# Designing a nanobody against a YciI family protein

How can one binder satisfy both greasy and charged chemistry? This site on a YciI family protein from Kordiimonas sp. mixes leucines and methionines with glutamates and an arginine on a helical face, next to strands that offer backbone hydrogen bonds. All structures and shifts in binding here are computed, and none has been checked by measurement.

Target sequence: MRVMILIKADKNTEAGVPPTEQLLTDMMRFNEELVNAGVMQTGDGLTPTSQGARVHFTTEGRTVETGPFPELGQLICGFWLWKVDSLEDAISWVKKCPMPLDDRAELEIRPLYEIEDLGEAATPELVEKNDELRRRTQSAA

Starting nanobody: EVQLVESGGGLVQTGDSLRLSCAASGSISGYAAMAWFRQAPGKQRELVARVMNSGSAEYADFAKVRFTISRDTAKQTVYLQMSSLRPEDTAVYYCAVLGMFRVYWGQGTQVTVSS

Backbone model:
Amino acid sequence: MRVMILIKADKNTEAGVPPTEQLLTDMMRFNEELVNAGVMQTGDGLTPTSQGARVHFTTEGRTVETGPFPELGQLICGFWLWKVDSLEDAISWVKKCPMPLDDRAELEIRPLYEIEDLGEAATPELVEKNDELRRRTQSAA
Amino acid sequence: EVQLVESGGGLVQTGDSLRLSCAASGSISGYAAMAWFRQAPGKQRELVARVMNSGSAEYADFAKVRFTISRDTAKQTVYLQMSSLRPEDTAVYYCAVLGMFRVYWGQGTQVTVSS
């Protein structure tokens, strides 16, 4: 199964404070374990929300809100995409992450939908279109 | 975007030496290390060596004696000097840039060691 791991921001990441050399070393070693286990698919860090924007969609139009955003405990500073056998497998890996040395650190685990999981909306035609689009996106490698 | 280009692979004989080279395009100033991994046929990709931004190096046990990693920070280039090569060192060697949340990969360079 594929899961997204959402790494929550704190005040340091939102202020653009670089990680310590120790944290970088520990996270790099963890990423190597994920690679060696075949779990790592992709991932990246996100810049502070001061460099970002939100687009609000309403019946009256589309408006832009530029950062920074105030919802500190809800903001994301990084992500992974993992391939794991189960949610329990993903939880076991997340527990090994060195990131939560603070009392308030949080990683959220979200299984990805496959188009076949969408029930009646997943018509044979929609499944074929989705497979075509995935092939085109992956071939751009 | 970071792109990695490896070079220096090839066919060599047991006991020979090779020097692998990898240049990064784009900024890597926010990443922790550059590294070499290898993947033999039918095996998982494994760390060979890494060099940190601080200049310190770490090696897998099989590489500690025979391989040396080094880095040219100005050129954003990492090197792997391999000596006393053995048939079991036959693999695709991948350059990597190691970050907080991601590993960037090169396309790999083949090293084949004949007996």
């Amino acid at each position: 199964m594929r899961v997204m791991i959402l790494i929550k921001a704190d005040k340091n990441t939102e202020a653009g404070v670089p990680p310590t050399e120790q944290l970088l070393t520990d996270m790099m070693r963890f990423n190597e374990e994920l690679v060696n286990a075949g779990v790592m698919q992709t991932g990246d860090g996100l810049t502070p929300t001061s460099q970002g924007a939100r687009v609000h969609f309403t019946t009256e139009g589309r408006t832009v809100e530029t950062g920074p955003f105030p919802e500190l405990g809800q903001l994301i500073c990084g992500f992974w995409l993992w391939k794991v056998d189960s949610l329990e497998d993903a939880i076991s890996w997340v527990k090994k992450c060195p990131m939560p040395l603070d009392d308030r650190a949080e990683l959220e685990i979200r299984p990805l939908y496959e188009i076949e999981d969408l029930g009646e909306a997943a018509t044979p035609e929609l499944v074929e279109k989705n497979d075509e689009l995935r092939r085109r996106t992956q071939s751009a490698a | 975007e970071v792109q990695l280009v490896e070079s220096g692979g090839g066919l060599v004989q047991t006991g020979d030496s090779l020097r692998l080279s990898c240049a990064a395009s784009g900024s890597i100033s926010g990443y922790a290390a550059m590294a070499w991994f290898r993947q033999a046929p039918g095996k998982q990709r494994e760390l060979v060596a890494r060099v940190m931004n601080s200049g310190s190096a770490e090696y897998a046990d099989f590489a500690k004696v025979r391989f040396t990693i080094s880095r040219d920070t100005a050129k954003q280039t990492v090197y792997l000097q391999m000596s006393s090569l053995r048939p079991e060192d036959t693999a695709v060697y991948y350059c990597a840039v190691l970050g907080m949340f991601r590993v960037y990969w090169g396309q790999g360079t083949q090293v084949t060691v004949s007996s």

Numbering runs sequentially along each chain and follows no antibody scheme. Every change is in the binder, and each candidate is built from the running best and compared with it.

## R to W at position 50, S to Y at position 54, L to M at position 98

Problem: In the binder's CDR2 loop, R50 forms a salt bridge with target E32 but lies near the like-charged R29, and S54 hydrogen-bonds to target E21. In CDR3, L98 rests on target M28. What do these changes do?

Solution: The modelled interaction gets stronger, and this candidate becomes the running best. W50 covers target T25 and M28, Y54 hydrogen-bonds to T25 and the E21 backbone, and M98 stays on M28. Broader coverage of the helix may help, though no change can be credited alone.

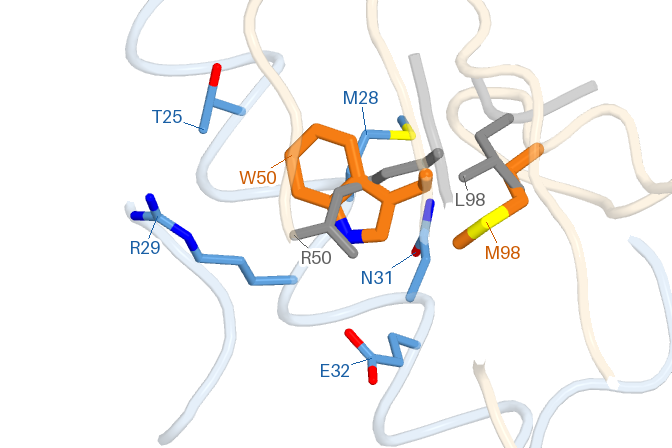
R to W at position 50 and L to M at position 98 near target M28 and E32, with old side chains gray, new ones orange and target residues blue. These views use one predicted model apiece and draw its polar contacts as dashes; the description keeps to bonds found in a majority of the models.

## M to V at position 52, Y to T at position 54, M to I at position 100

Problem: Binder M52 touches target L24, Y54 bonds to E21 and T25, and M100 in CDR3 lies against L24 and M27. Can branched side chains do these jobs?

Solution: The modelled interaction gets far weaker, with no reliable placement of the binder. All three replacements are shorter and branch near the backbone, so they may not reach the helix.

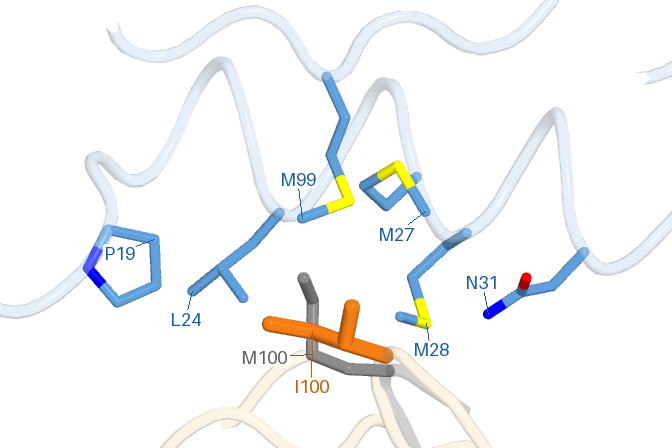
M to I at position 100, with target L24, M27 and N31.

## M to V at position 98, R to F at position 102

Problem: In CDR3, M98 sits on target M28, while R102 only grazes target M40, T42 and G43. How does this nonpolar pair fare?

Solution: No dependable pose emerges, and the modelled interaction is much weaker. Valine may fall short of M28, or phenylalanine may suit the polar strand edge poorly.

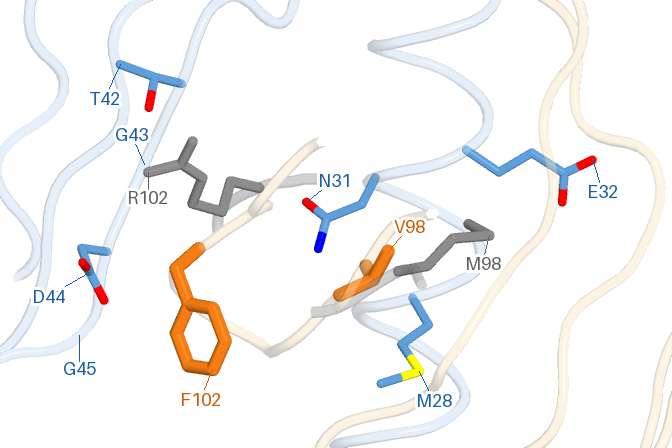
R to F at position 102 and M to V at position 98, with target M28, T42 and G43.

## M to N at position 100, F to T at position 101

Problem: Binder M100 contacts target L24 and M27. F101, also in CDR3, lies against target I7, G43 to G45 and W80. What if both become small and polar?

Solution: The modelled interaction weakens sharply, leaving the binding position uncertain. The likely cost is the nonpolar bulk that fills the space between helix and strands.

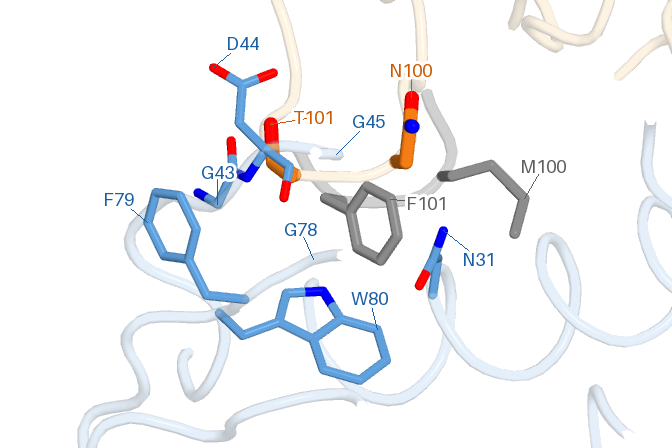
F to T at position 101 and M to N at position 100, overlaid on the earlier pose near target N31, G45 and W80.

## G to D at position 99, F to H at position 101

Problem: The backbone of G99 in CDR3 hydrogen-bonds to target N31, and F101 sits against the strands. How do an acid and a more polar ring compare?

Solution: They make the modelled interaction far weaker, and no trustworthy pose remains. Aspartate may be costly to bury, and histidine may replace phenylalanine's greasy face poorly.

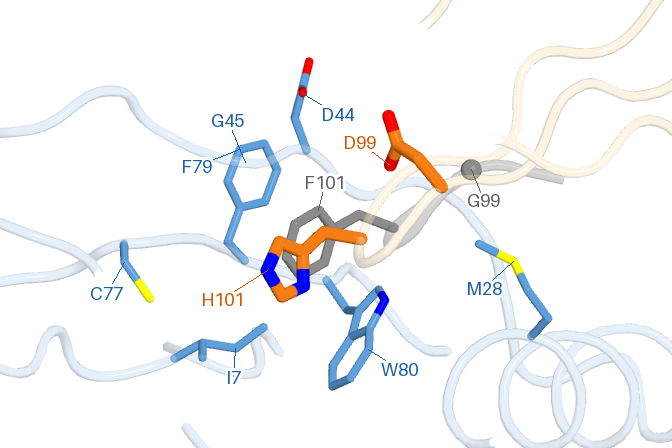
F to H at position 101 and G to D at position 99, with target I7, M28 and W80.

## Y to R at position 54, M to L at position 98

Problem: Binder Y54 bonds to target E21 and T25, and M98 touches M28. What follows from a positive charge near E21 and a return to leucine?

Solution: A much weaker modelled interaction follows, without a settled pose. The starting design accommodates L98, which casts suspicion on R54, but the contacts offer no explanation.

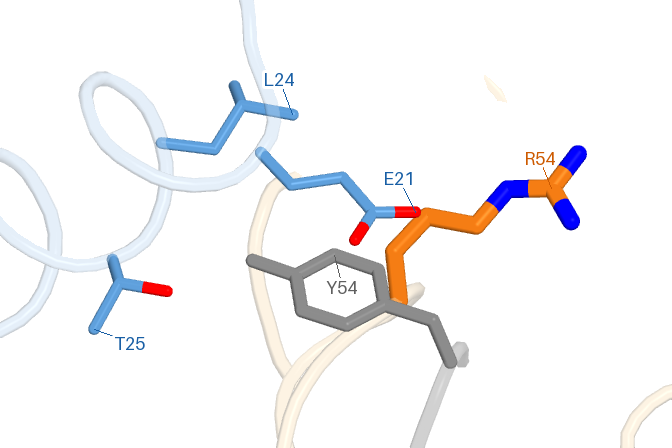
Y to R at position 54, overlaid on the earlier pose near target E21, L24 and T25.

## M to K at position 98, F to Y at position 101

Problem: Binder M98 leans on target M28, and F101 meets I7 and W80. What happens when each gains a polar tip?

Solution: The modelled interaction becomes far weaker, and the binder cannot be placed with confidence. Burying an amine or a hydroxyl without a partner could be responsible.

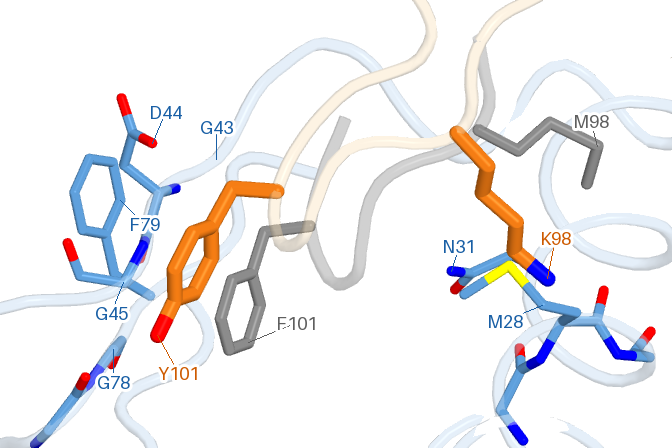
F to Y at position 101 and M to K at position 98, overlaid on the earlier pose near target M27, M28 and G45.

## Y to N at position 31, Y to N at position 54, G to S at position 99

Problem: Binder Y31 in CDR1 covers target P18, P19 and L24. Y54 bonds to target E21 and T25, and G99 to target N31. How do small polar residues serve here?

Solution: The modelled interaction gets weaker. Binder N31 keeps only target L24, N54 bonds only to E21, and S99 preserves the backbone bond. Lost coverage may matter, but the three effects cannot be separated.

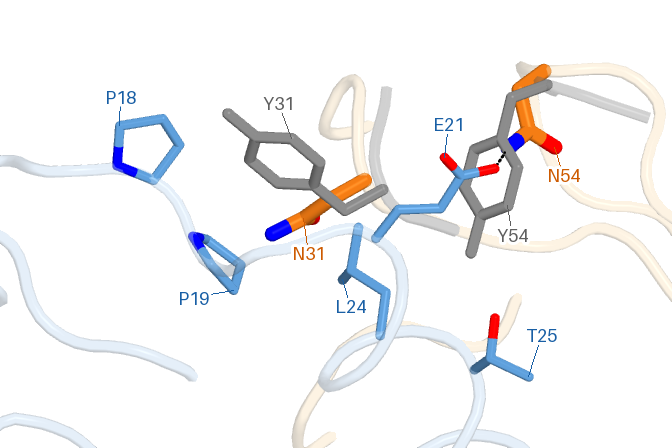
Y to N at positions 31 and 54, with target P18, P19, E21 and L24.

## A to V at position 33, Y to P at position 54, E to Q at position 58

Problem: Binder A33 in CDR1 touches target M28, Y54 bonds to E21 and T25, and E58 in CDR2 forms a salt bridge with R29. Where do these changes lead?

Solution: They lead to a weaker modelled interaction. V33 still meets M28, but P54 and Q58 make no lasting contact. A new salt bridge from binder R102 to target D44 apparently cannot offset the losses.

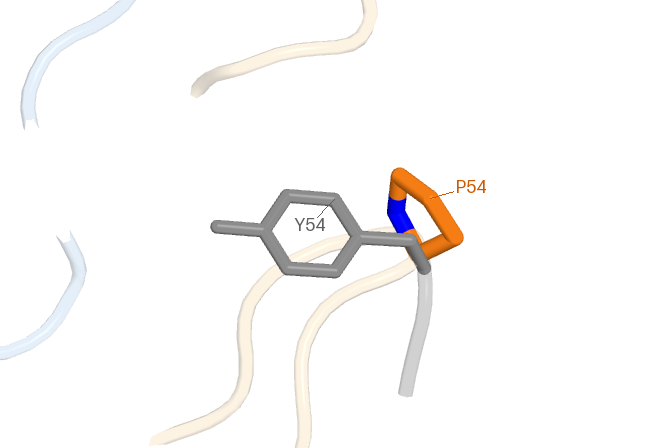
Y to P at position 54, with the old binder overlaid on the new pose and no target residue close enough to draw.

## Y to I at position 31, W to R at position 50

Problem: Binder Y31 covers target P18, P19 and L24, while W50 lies on T25 and M28. What comes of giving up both rings?

Solution: The modelled interaction strengthens, making this the running best. I31 merely brushes target L24, while R50 touches M28 and regains the E32 salt bridge, despite nearby R29. Binder A32 settles on L24 and M28, and R102 hydrogen-bonds to T42. The charge pair and this repacking plausibly outweigh the lost ring contacts.

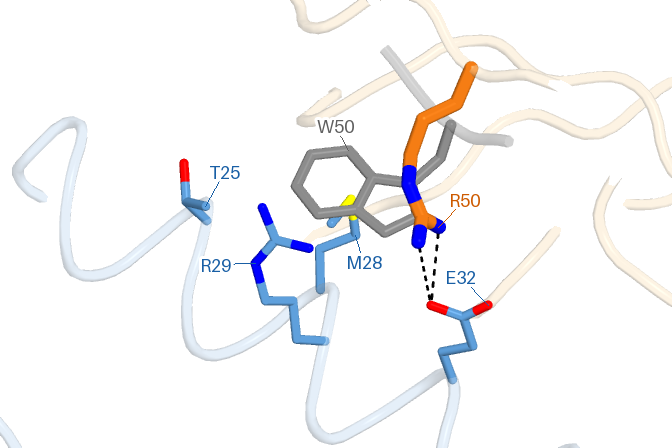
W to R at position 50, with target T25, M28, R29 and E32.

## R to K at position 50, G to K at position 99

Problem: Binder R50 pairs with target E32, and G99 bonds to target N31. How does lysine do in both places?

Solution: The modelled interaction is far weaker, with no credible pose. Lysine preserves the charge at 50, so the long, charged side chain at 99 is the likelier cause.

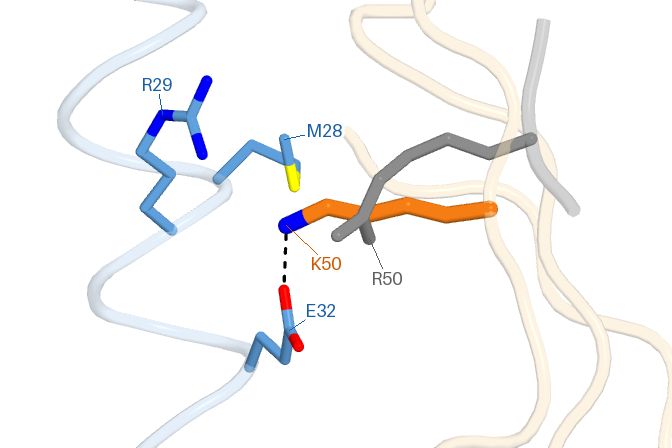
R to K at position 50, with target M28, R29 and E32.

## Y to S at position 54, G to T at position 99

Problem: Binder Y54 now rests on target E21 and L24, and G99 holds its backbone bond to N31. What do two small hydroxyl side chains bring?

Solution: They bring a stronger modelled interaction, and both are carried into the running best. S54 scarcely reaches E21, and T99 keeps the N31 bond. The contacts do not explain the gain, though threonine might stiffen CDR3.

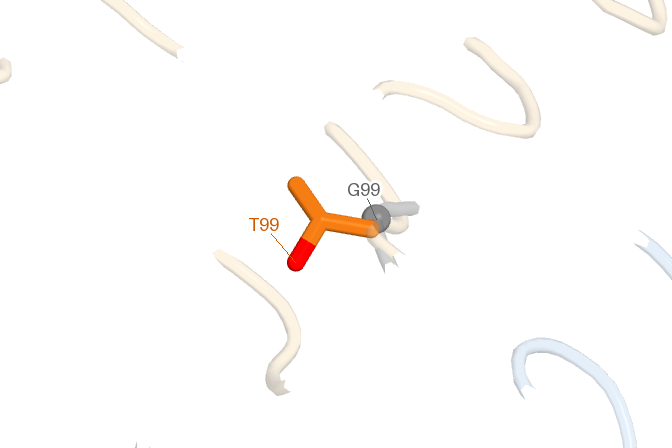
G to T at position 99, with no target residue close enough to draw.

## R to F at position 50, M to Y at position 100

Problem: Binder R50 touches target M28 and pairs with E32, while M100 nestles among P19, L23, L24 and M27. How do aromatic rings compare?

Solution: The modelled interaction gets much weaker. F50 covers T25 and M28 without a salt bridge, and Y100 keeps the helix contacts but loses P19. The missing charge pair or a ring less adaptable than methionine could account for it.

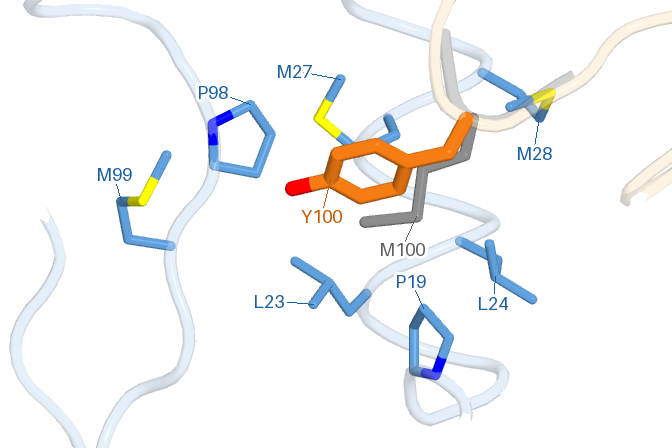
M to Y at position 100, with target P19, L23, L24 and M27.

## M to K at position 100, F to K at position 101

Problem: Binder M100 sits among target P19, L23, L24 and M27, and F101 meets I7, D44 and G45. With acidic D44 nearby, what do two lysines do?

Solution: They leave the pose unresolved and the modelled interaction far weaker. Any attraction to D44 probably cannot pay for burying charges in largely nonpolar surroundings.

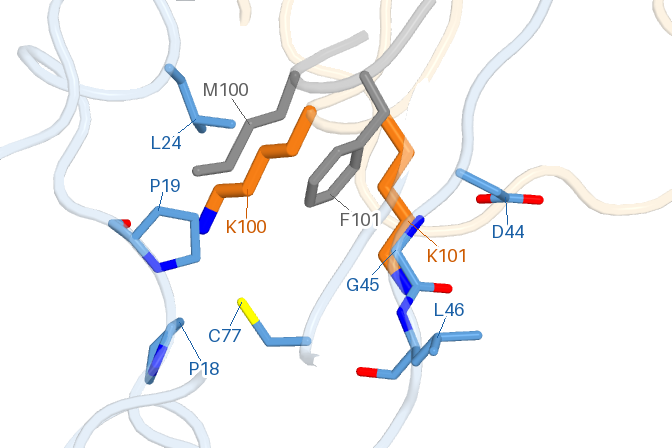
M to K at position 100 and F to K at position 101, overlaid on the earlier pose near target P19, L24 and D44.

## G to Y at position 30, E to W at position 58

Problem: Binder G30 in CDR1 just skims target L24, and E58 pairs with R29. What is the effect of two large rings?

Solution: The modelled interaction weakens. Y30 lies against L24, but W58 finds no steady partner, and the bonds from binder T99 to target N31 and from R102 to T42 disappear. These polar losses seem to outweigh the added packing.

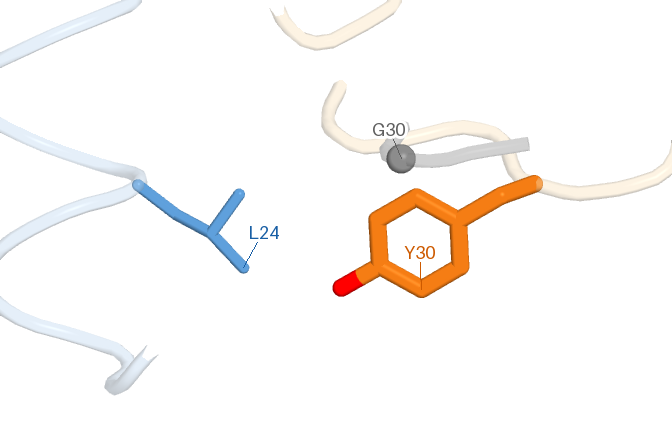
G to Y at position 30, with target L24.

## E to G at position 58, F to D at position 101

Problem: Binder E58 pairs with target R29, and F101 contacts I7, D44 and G45. What if the acid goes from one position and appears at the other?

Solution: The result is a far weaker modelled interaction and no convincing pose. Glycine cannot form the salt bridge, and aspartate probably repels target D44 while giving up the ring's packing.

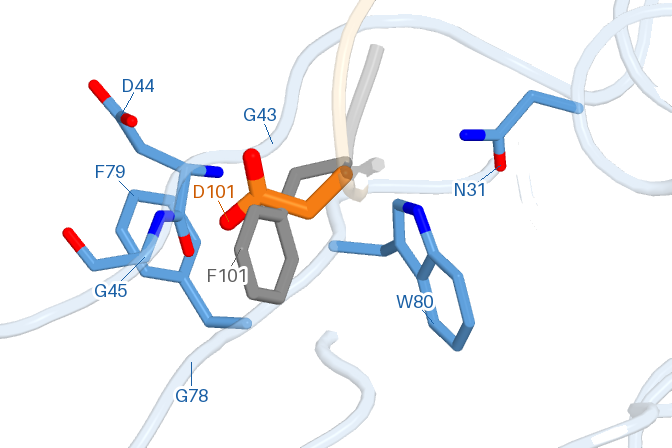
F to D at position 101, overlaid on the earlier pose near target D44, G45 and W80.

## A to L at position 32, R to K at position 50, R to G at position 102

Problem: Binder A32 in CDR1 touches target L24 and M28. R50 touches M28 and pairs with E32, while R102 bonds to T42 and rests on G43. How does this combination fare?

Solution: The modelled interaction is much weaker. L32 touches the same residues, K50 keeps the salt bridge but leaves M28, and G102 loses the T42 bond. Losing both arginines' extra contacts may matter, as may crowding by leucine.

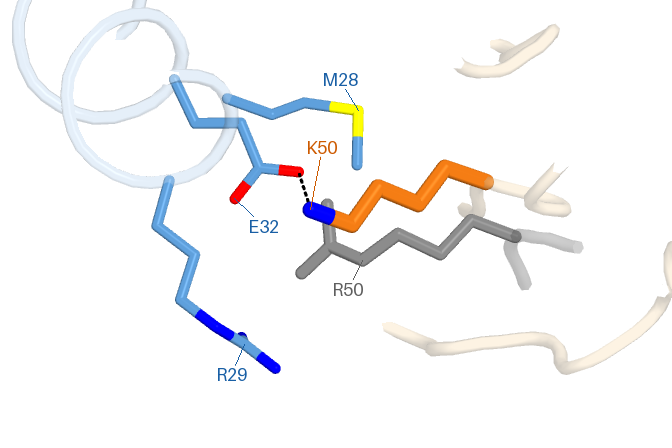
R to K at position 50, with target M28, R29 and E32.

## What this target wants from a binder

The overall best is the candidate that introduces S54 and T99. It differs from the start by Y to I at position 31, L to M at position 98 and G to T at position 99. Its modelled interaction is far stronger than the start's, and its predicted interface is moderately confident.

Final nanobody: EVQLVESGGGLVQTGDSLRLSCAASGSISGIAAMAWFRQAPGKQRELVARVMNSGSAEYADFAKVRFTISRDTAKQTVYLQMSSLRPEDTAVYYCAVMTMFRVYWGQGTQVTVSS

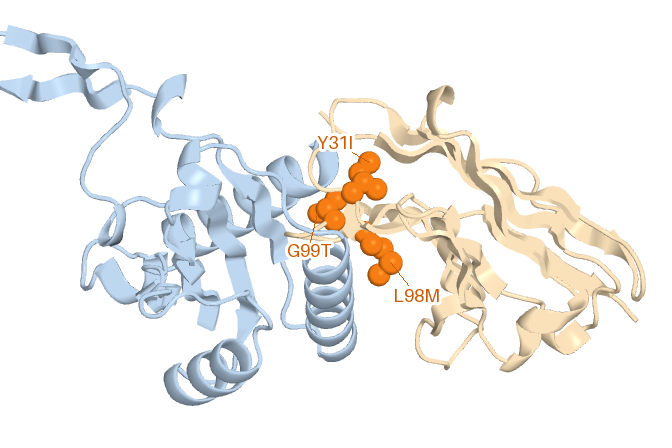
The whole final complex, with the target pale blue, the binder pale orange and side chains that differ from the start as orange spheres.

The predictions favor a nonpolar CDR3 core: M98 on target M28, a flexible M100 among P19, L23, L24 and M27, and F101 against I7, D44 and G45. Backbone hydrogen bonds tie this loop to target N31 and W80, and a small, uncharged residue suits position 99, with threonine in the best design.

Around that core, they favor binder R50 paired with target E32, E58 paired with R29, and R102 reaching T42. Binder positions 31 and 54 need no aromatic ring.

The predictions argue against charged side chains at 98 to 101, replacing M100 or F101, and removing the acid at 58. Because every candidate combines changes, these preferences remain inferences about individual positions.